Biochemist: The target is the pyrimidine/purine nucleoside phosphorylase of Geobacter sp., and the binder is an antibody Fv.

Target sequence: MSEFNNVSVVKEANIYFDGKVTSRTVIFPDGSRKTLGVMLPGEYTFNTGSAELMEILSGEMTVVLPGSPDPVAIKGGEAFEVPENASFKVNVTAVSDYICSFL

Starting design: VH: QVQLVQSGAEVKKPGASVKVSCKASGYTFTNYAMHWVRQAPGQGLEWIGYILPLIGIAYYNQKFKNRVTMTRDTSTSTAYMELSRLRSEDTAVYYCARNISPIASSFSGLDIWGQGTTLTVSS VL: DIQMTQSPSSLSASVGDRVTITCKASQSLSGSVLNFLNWYQQKPGKAPKLLIYAASKLQSGVPSRFSGSGSGTDFTLTISPVQAEDFATYYCQQAGTRVYTFGAGTKLELK

Predicted structure:
């Protein structure tokens, strides 16, 4: 069983793309933050400020960084990092459960 | 199909430099970080650093920071590692290895390895 | 840097045995759900071969007699049953930070 202990949860949800992508912010005792979210099937473009680590608990998607011609397949049990100040495209093909950490 | 092919063995004198190449084939070169790892005779594995081929930025083990330069040529799908001011302690097999996780991740394993390039540094 | 303590440094086994190799990190290798610890096999004169990634995930083409477990700082590679082709050196490697570190290795020898 995987759980976070001794954390604060921000009551307001983060809602994107008309509810197709949602998350909750969790704040740890050291002040760091993560978001726990769900993405429904669909195509999305995300932008980063800081670098992010995306850990995919379950689901299926492909990811494309700007300047790269080929999508990369990502599935549950895998992770990927997105650089700071980047734009990336995600094509979610199955409902996907994720945790994002800010690096 | 997916493979990394490295340049041949090198013999150098102390104080010289060496540049090792690693040509990728069978996958999209720019989607995966390329790591360099060395192994001295009879010793374990030592991580040197990695390069992000899409943007050309490298991250180095501090032990090597002022002596190593990692570059790439995306038109030939080739990564390079140059080590300068060679010492006898730099005698090792040098490997390139691809990160299993795409998109510049350093948080995963190395799934495809080159055959290794033997460097001998002796006076 | 994260230090990796791998034990034992060597062990002897017979074909058919169950063996375990342990790896301890100086700090946690846990992300939010994944554990960033990998295992490699290396035979003399050959490049290392990835066996296990994310602590417990079996790499494609690796026989199911290999398994990985553990979380946080303590990790184990298990080989059961040992086969003749498994006599090799095994390395753990942490990927919990951008600076990778390998354990010192465990040589598995035929008894």
């Amino acid at each position: 069983m995987s759980e976070f202990n001794n954390v604060s949860v921000v009551k307001e949800a983060n809602i994107y793309f008309d509810g197709k992508v949602t998350s909750r912010t969790v704040i740890f005792p050291d002040g760091s933050r993560k978001t726990l979210g769900v993405m429904l099937p669909g195509e999305y473009t995300f932008n980063t400020g800081s670098a992010e680590l995306m850990e995919i608990l379950s689901g299926e998607m492909t990811v494309v960084l700007p300047g790269s011609p080929d999508p990369v397949a990502i599935k549950g049990g895998e992770a990927f990092e997105v650089p700071e100040n980047a734009s990336f495209k995600v094509n979610v093909t199955a409902v996907s459960d994720y945790i994002c950490s800010f690096l | 199909q997916v493979q990394l092919v490295q340049s041949g063995a090198e013999v150098k004198k102390p104080g010289a430099s060496v540049k090792v190449s690693c040509k990728a084939s069978g996958y999209t070169f720019t989607n995966y970080a390329m790591h360099w790892v060395r192994q001295a005779p009879g010793q374990g594995l030592e991580w040197i650093g990695y390069i992000l081929p899409l943007i050309g930025i490298a991250y180095y083990n501090q032990k090597f920071k002022n002596r190593v330069t990692m570059t790439r040529d995306t038109s030939t799908s080739t990564a390079y590692m140059e080590l300068s001011r060679l010492r006898s302690e730099d005698t090792a097999v040098y490997y390139c290895a691809r990160n299993i996780s795409p998109i510049a991740s350093s948080f995963s394993g190395l799934d495809i390895w080159g055959q290794g390039t033997t460097l001998t540094v002796s006076s | 840097d994260i230090q990796m303590t791998q034990s034992p440094s060597s062990l002897s086994a017979s074909v058919g045995d169950r063996v375990t190799i342990t790896c301890k990190a100086s700090q946690s290798l846990s992300g939010s759900v994944l554990n960033f610890l990998n295992w490699y096999q290396q035979k003399p004169g050959k490049a290392p071969k990835l066996l296990i990634y994310a602590a417990s995930k079996l790499q494609s083409g690796v026989p199911s007699r290999f398994s990985g477990s553990g979380s946080g700082t303590d990790f184990t590679l298990t080989i059961s049953p040992v086969q003749a082709e498994d006599f090799a050196t095994y390395y753990c490697q942490q990927a919990g930070t951008r600076v990778y570190t390998f354990g010192a290795g465990t040589k598995l020898e035929l008894k």

How does this design sit on the target?

Structural biologist: The structures and binding changes here are all computed, with nothing measured at the bench. Numbering is sequential along each chain, and I mark antibody residues as heavy or light.

In CDR-H3, heavy Pro102 and Ile103 cover a hydrophobic patch formed by target Val63, Leu65, Val72 and Ile74, while heavy Phe107 rests against target Leu53 and Leu103. In CDR-L1, the backbone of light Ser32, Val33 and Leu34 hydrogen-bonds to target Glu55, on a strand. Heavy Thr28 and Asn31 reach the target loop carrying Ser68 and Asp70, and light Arg98 forms a salt bridge with target Glu81.

Biochemist: Taking that as the parent, what does heavy p.Ser105Phe do in CDR-H3?

Structural biologist: It probably weakens predicted binding. The serine only grazes target Glu81, and the phenylalanine design cannot be placed reliably, so the contacts offer no explanation.

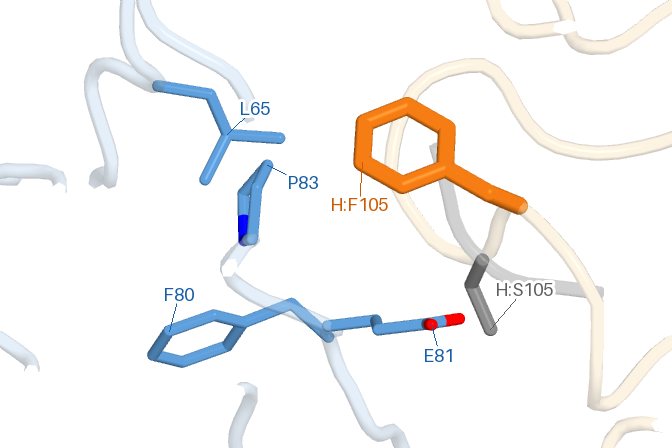
Heavy p.Ser105Phe, with the old side chain in gray, the new one in orange, and target Leu65, Phe80, Glu81 and Pro83 in blue. Only one of the repeated predictions is pictured each time, with dashes for its possible hydrogen bonds; the text follows the consensus of the predictions, so the two can differ.

Biochemist: What about heavy p.Asn31Ser in CDR-H1 with light p.Leu34Phe in CDR-L1?

Structural biologist: Together they are predicted to weaken binding greatly. In the parent, heavy Asn31 hydrogen-bonds to target Ser68 and the Asp70 backbone, and light Leu34 lies along target Gly77, Glu78 and Ala79. The new complex is too uncertain to interpret, and this pair alone cannot apportion the blame.

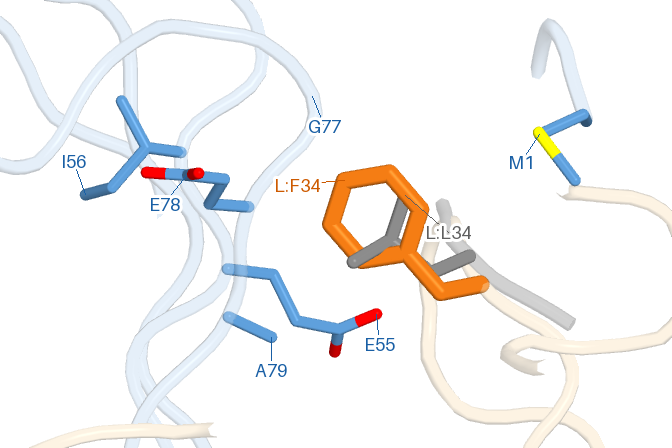
Light p.Leu34Phe near target Glu55, Ile56, Gly77, Glu78 and Ala79.

Biochemist: And light p.Leu34Lys?

Structural biologist: Predicted binding is about the same, so the parent stays. Lysine gives up the leucine's packing and its backbone bond to target Glu55, merely brushing Ala79. Elsewhere, heavy Tyr50 gains a hydrogen bond to target Glu81 as the bonds to target Asp70 disappear, so gains may offset losses.

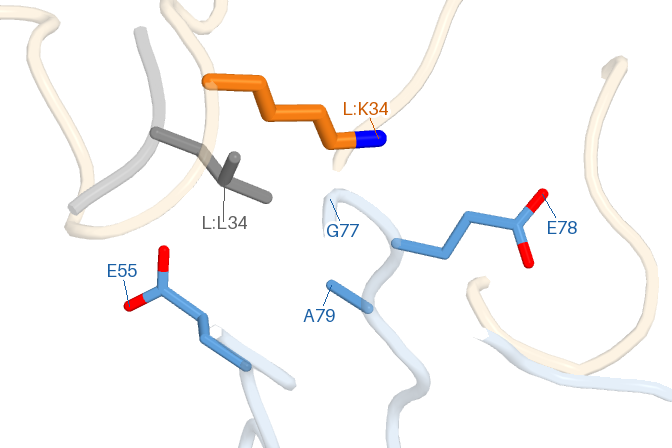
Light p.Leu34Lys beside target Glu55, Gly77, Glu78 and Ala79.

Biochemist: How does light p.Leu34Phe fare alone?

Structural biologist: It is predicted to weaken binding. No dependable arrangement emerges, but since flexible lysine is tolerated, a rigid ring may fit poorly beside target Gly77 to Ala79. The drop is smaller than for the pair, suggesting that heavy p.Asn31Ser adds harm there.

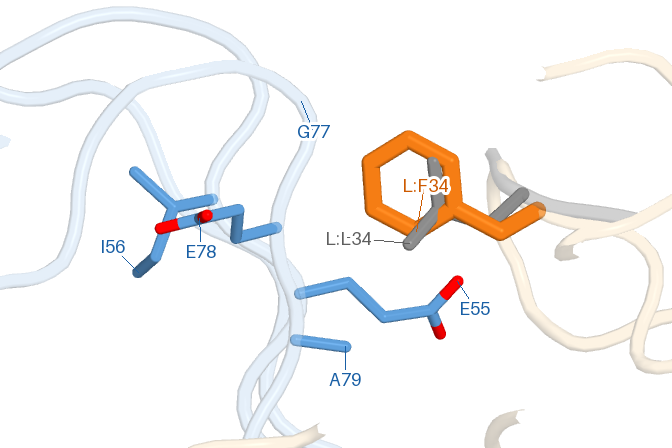
Light p.Leu34Phe with target Glu55, Ile56 and Gly77 to Ala79.

Biochemist: What happens with heavy p.Ser101Arg in CDR-H3?

Structural biologist: It leaves predicted binding essentially unchanged and is not kept. The serine's hydrogen bond to the target Ala79 backbone gives way to a salt bridge with target Glu78. Packing against target Leu65, Val72 and Ile74 is reduced elsewhere, which may cancel any benefit.

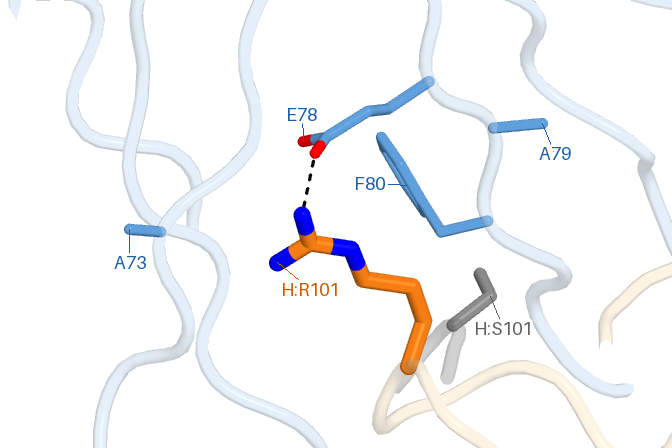
Heavy p.Ser101Arg near target Ala73, Glu78, Ala79 and Phe80.

Biochemist: And heavy p.Phe107Leu, in the same loop?

Structural biologist: Expected binding is much weaker. The parent's ring spans target Leu53 and Leu103. Leucine is hydrophobic too but may be too small to cover both, though there is no trustworthy structure to check that against.

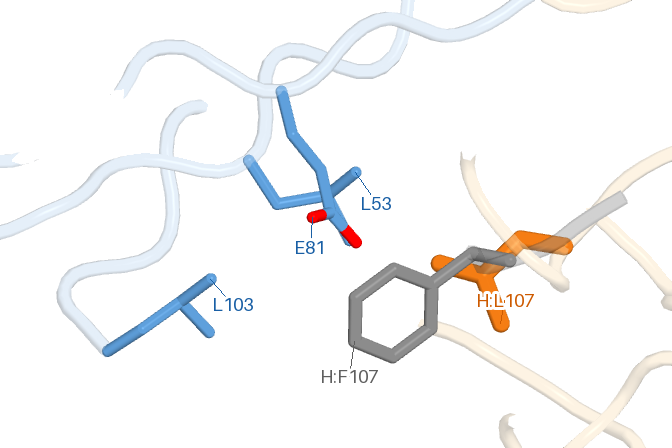
Heavy p.Phe107Leu beside target Leu53, Glu81 and Leu103.

Biochemist: What does heavy p.Ala104Leu do?

Structural biologist: This mutation is predicted to strengthen binding, and the design becomes the parent. Alanine scarcely reaches target Glu81, whereas leucine settles against Ala79 and Phe80 on the same strand. The antibody shifts: heavy Ile103 gains a backbone-to-backbone hydrogen bond with target Glu81, and heavy Leu54 and Ile55 meet target Gly67 and Pro83, respectively. CDR-H1 loses its bonds to target Ser68 and Asp70, so a closer fit along the strand seems to outweigh those loop contacts.

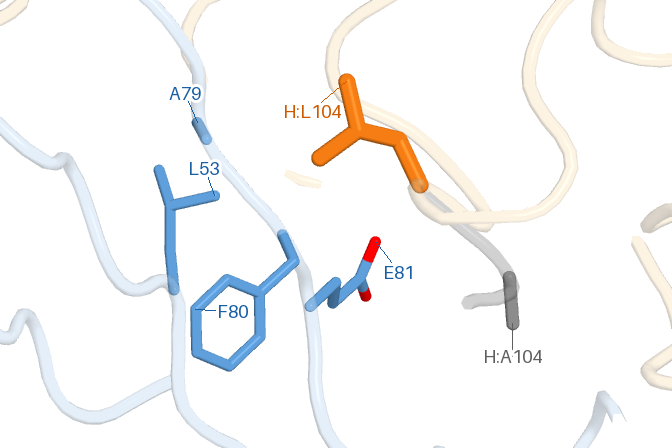
Heavy p.Ala104Leu with target Leu53, Ala79, Phe80 and Glu81.

Biochemist: How about heavy p.Ile55Phe in CDR-H2 with heavy p.Ile103Lys in CDR-H3?

Structural biologist: The pair weakens modelled binding. The phenylalanine keeps target Pro83 and adds Pro66, while the lysine leaves target Leu65 and forms a salt bridge with Glu78. Bringing a charge into the hydrophobic patch may be costly, but neither mutation is tested alone.

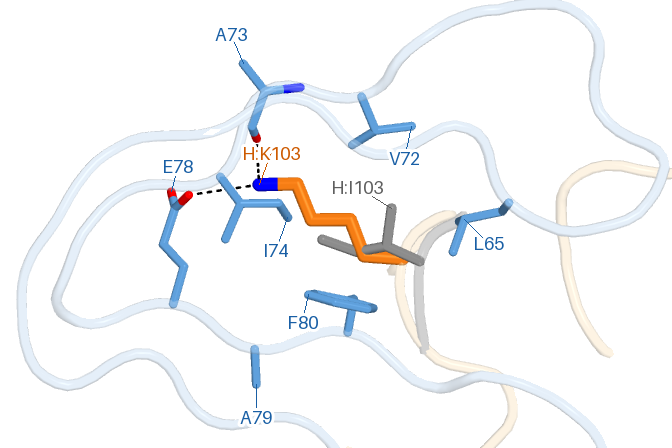
Heavy p.Ile103Lys among target Leu65, Val72, Ile74, Glu78 and Phe80.

Biochemist: And light p.Ser32Thr in CDR-L1?

Structural biologist: The prediction leans toward weaker binding, with some doubt. Threonine retains the backbone bond to target Glu55 and the contacts with Leu57 and Ile99, but no longer nestles against Glu55. Heavy Ser105 also loses a hydrogen bond to target Glu81. Perhaps the added methyl group nudges the antibody aside.

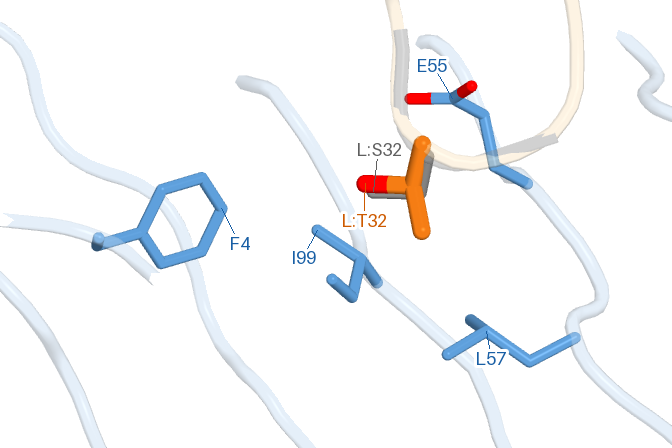
Light p.Ser32Thr near target Phe4, Glu55, Leu57 and Ile99.

Biochemist: What comes of light p.Arg98Val in CDR-L3?

Structural biologist: It is predicted to weaken binding sharply. In this parent the arginine leans on target Leu103. The valine design has no settled placement, but I suspect that reach matters here, and perhaps positive charge near an acidic surface.

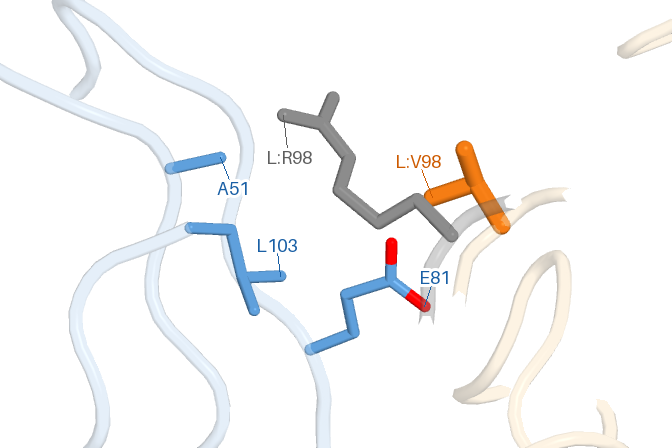
Light p.Arg98Val with target Ala51, Glu81 and Leu103.

Biochemist: Back in CDR-L1, what about light p.Val33Leu?

Structural biologist: Binding comes out far weaker in the prediction. Leucine keeps the backbone bond to target Glu55 but trades Gly77 and Glu78 for Ile56. Heavy Ser105 loses its bonds to target Glu81, while CDR-H1 regains target Ser68 and Asp70. The longer side chain may tip the antibody back toward its starting position.

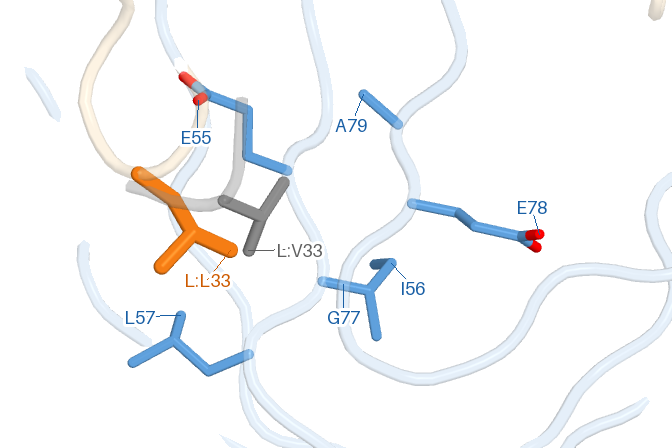
Light p.Val33Leu beside target Glu55 to Leu57 and Gly77 to Ala79.

Biochemist: And light p.Val33Met?

Structural biologist: That probably weakens computed binding. Methionine keeps all the valine's partners and adds target Ile56, though heavy Ile55 comes away from target Pro83. Its flexibility may make it easier to accommodate than leucine, with compact valine still appearing to fit best.

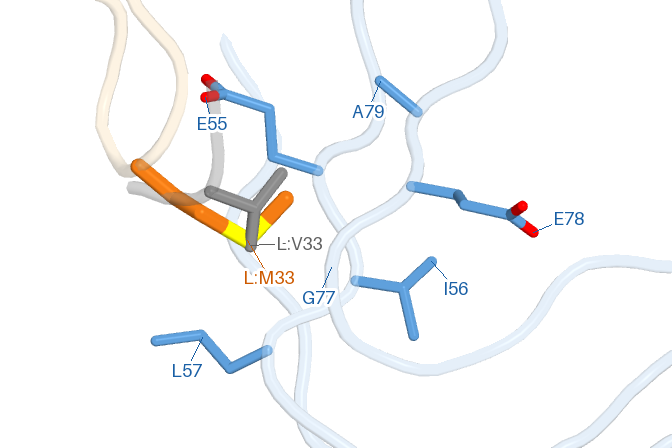
Light p.Val33Met near target Glu55, Ile56, Leu57, Gly77 and Glu78.

Biochemist: What does heavy p.Asn31His do in CDR-H1?

Structural biologist: Predicted binding weakens a great deal. The asparagine now only skims target Gly67 and Ser68, and histidine is similarly peripheral at Ser68 and Asp70. Elsewhere, some packing against target Glu55 and Pro83 goes and polar contacts appear. None of this clearly explains so large a drop.

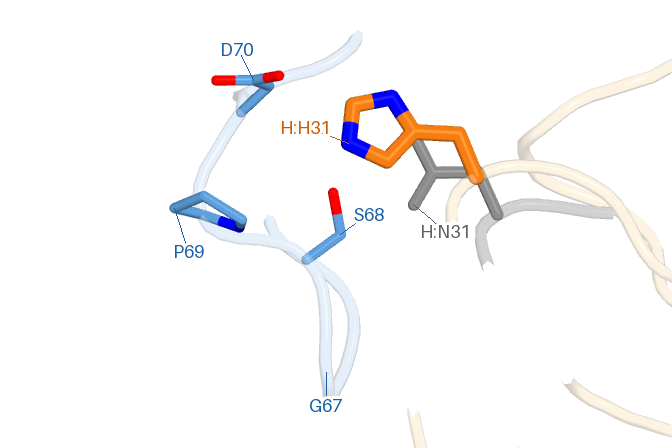
Heavy p.Asn31His alongside target Gly67, Ser68, Pro69 and Asp70.

Biochemist: How about heavy p.Ser105His with heavy p.Ser106Arg?

Structural biologist: They are predicted to weaken binding. Histidine keeps the backbone bond to target Glu81 but loses the side-chain one, and arginine swaps its position's backbone bond for a salt bridge to that glutamate. Contacts with target Leu53, Pro83 and Leu103 drop out elsewhere, so the combined bulk may unsettle the neighbours.

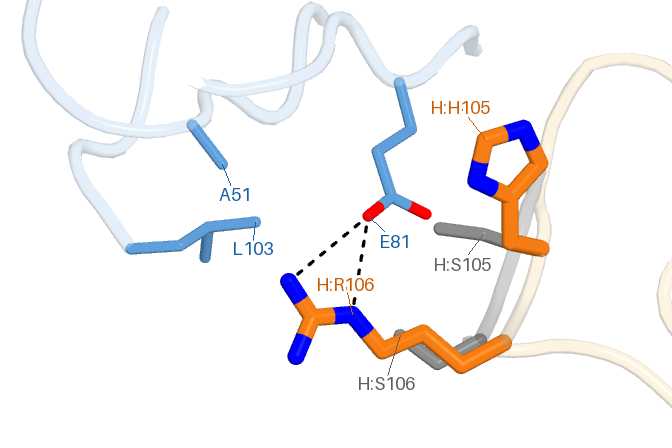
Heavy p.Ser105His and p.Ser106Arg near target Ala51, Glu81 and Leu103.

Biochemist: And heavy p.Ser105Phe on the current parent?

Structural biologist: Here it strengthens predicted binding and is carried forward. The backbone bond to target Glu81 survives, and the ring lies across Glu81, Val82 and Pro83. The same mutation looks unfavourable in the starting design, which lacks only heavy Leu104, so the shift accompanying that leucine plausibly gives the ring a surface to rest on.

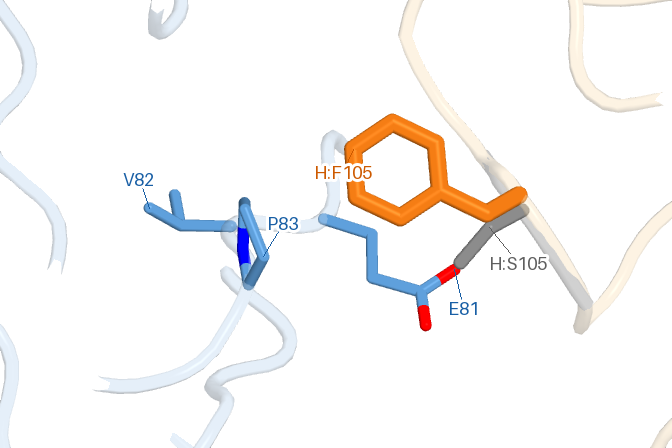
Heavy p.Ser105Phe with target Glu81, Val82 and Pro83.

Biochemist: What does heavy p.Ser106Arg do by itself now?

Structural biologist: Weaker binding is predicted. Arginine keeps the backbone bond to target Glu81 and replaces the serine's side-chain hydrogen bond with a salt bridge. Although CDR-L1 gains contacts, heavy Phe105 loses target Val82, heavy Leu52 loses target Pro83, and light Arg98 loses target Leu103. Small size seems to matter more here than complementary charge.

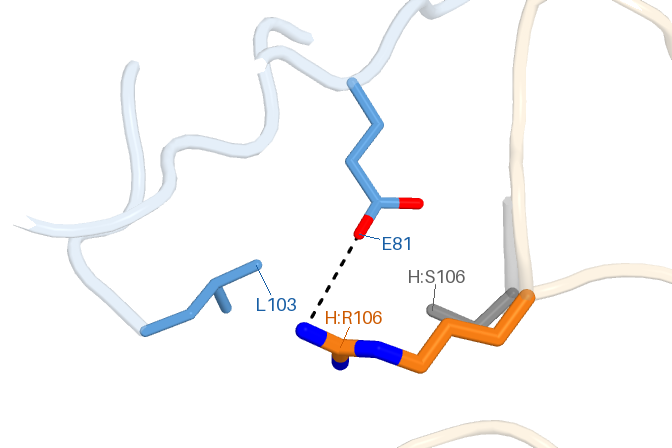
Heavy p.Ser106Arg beside target Glu81 and Leu103.

Biochemist: What about light p.Leu34Ser with light p.Phe36Tyr in CDR-L1?

Structural biologist: The combination is predicted to strengthen binding and becomes the parent. The leucine is by now only loosely engaged, and serine makes no consistent contact. The phenylalanine sits against target Leu53, whereas tyrosine hydrogen-bonds to target Glu55. A hydroxyl suits that carboxylate, but either mutation could account for the gain.

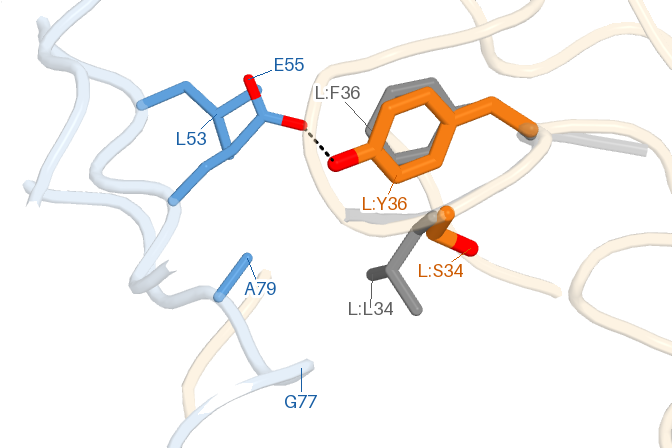
Light p.Leu34Ser and p.Phe36Tyr near target Leu53, Glu55, Gly77 and Ala79.

Biochemist: And light p.Arg98Trp?

Structural biologist: It severely weakens modelled binding. The parent's arginine forms a salt bridge with target Glu84 as well as touching Leu103. Where tryptophan would sit is unclear, but taken with valine, it suggests that neither a small nor a large hydrophobic group replaces the long, charged side chain.

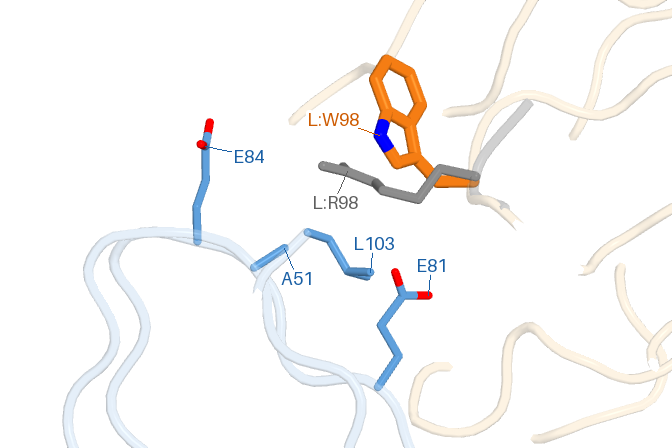
Light p.Arg98Trp with target Ala51, Glu81, Glu84 and Leu103.

Biochemist: How do heavy p.Leu104Asn and heavy p.Ser106Lys fare together?

Structural biologist: They are expected to weaken binding greatly. In the parent, the leucine covers target Ala79 to Glu81 and the serine hydrogen-bonds to Glu81. The new geometry is unresolved, so lost hydrophobic packing, crowding by lysine, or both could be responsible.

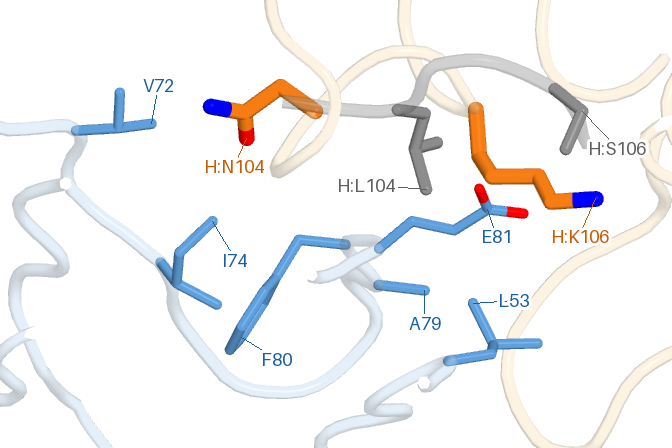
Heavy p.Leu104Asn and p.Ser106Lys near target Leu53, Ala79, Phe80 and Glu81.

Biochemist: Which design ranks highest overall?

Structural biologist: The one carrying heavy p.Ala104Leu and p.Ser105Phe with light p.Leu34Ser and p.Phe36Tyr. It is predicted to bind far more strongly than the starting design, and its interface is modelled with confidence.

Final design: VH: QVQLVQSGAEVKKPGASVKVSCKASGYTFTNYAMHWVRQAPGQGLEWIGYILPLIGIAYYNQKFKNRVTMTRDTSTSTAYMELSRLRSEDTAVYYCARNISPILFSFSGLDIWGQGTTLTVSS VL: DIQMTQSPSSLSASVGDRVTITCKASQSLSGSVSNYLNWYQQKPGKAPKLLIYAASKLQSGVPSRFSGSGSGTDFTLTISPVQAEDFATYYCQQAGTRVYTFGAGTKLELK

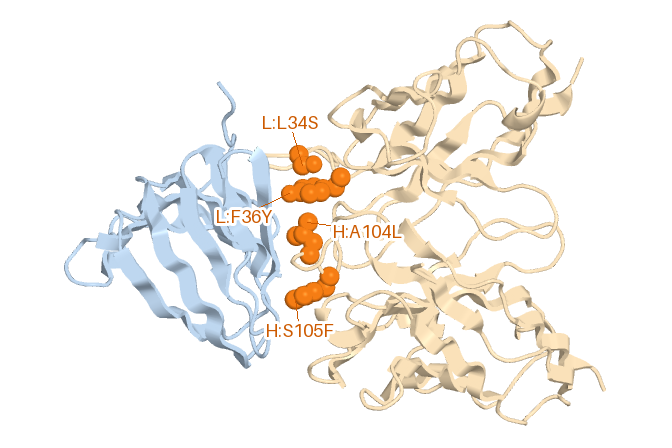
The whole final complex, with the target in pale blue, the binder in pale orange and the side chains that differ from the start as orange spheres.

Biochemist: So what does this target want from a binder?

Structural biologist: The predictions favour a CDR-H3 that follows target Ala79 to Pro83, with backbone hydrogen bonds to Glu81 and hydrophobic side chains around them. Heavy Ile103 fills the patch around target Val72 and Phe80, heavy Leu104 covers the strand, and heavy Phe107 spans target Leu53 and Leu103. A ring at heavy position 105 helps once that leucine is present, while heavy position 106 does best as a small, hydrogen-bonding serine.

On the light chain, they favour compact Ser32 and Val33 presenting their backbone to target Glu55. Light Tyr36 bonds to the same glutamate and is supported as a pair with light Ser34. Light Arg98 supplies reach and charge toward target Glu84 and Leu103.

They argue against enlarging light Val33, shrinking heavy Phe107, making light Arg98 hydrophobic, or putting histidine at heavy position 31. Nor do they reward adding positive charge to CDR-H3 simply because the target is acidic: each new salt bridge from that loop comes with some lost packing, and none of those designs strengthens predicted binding.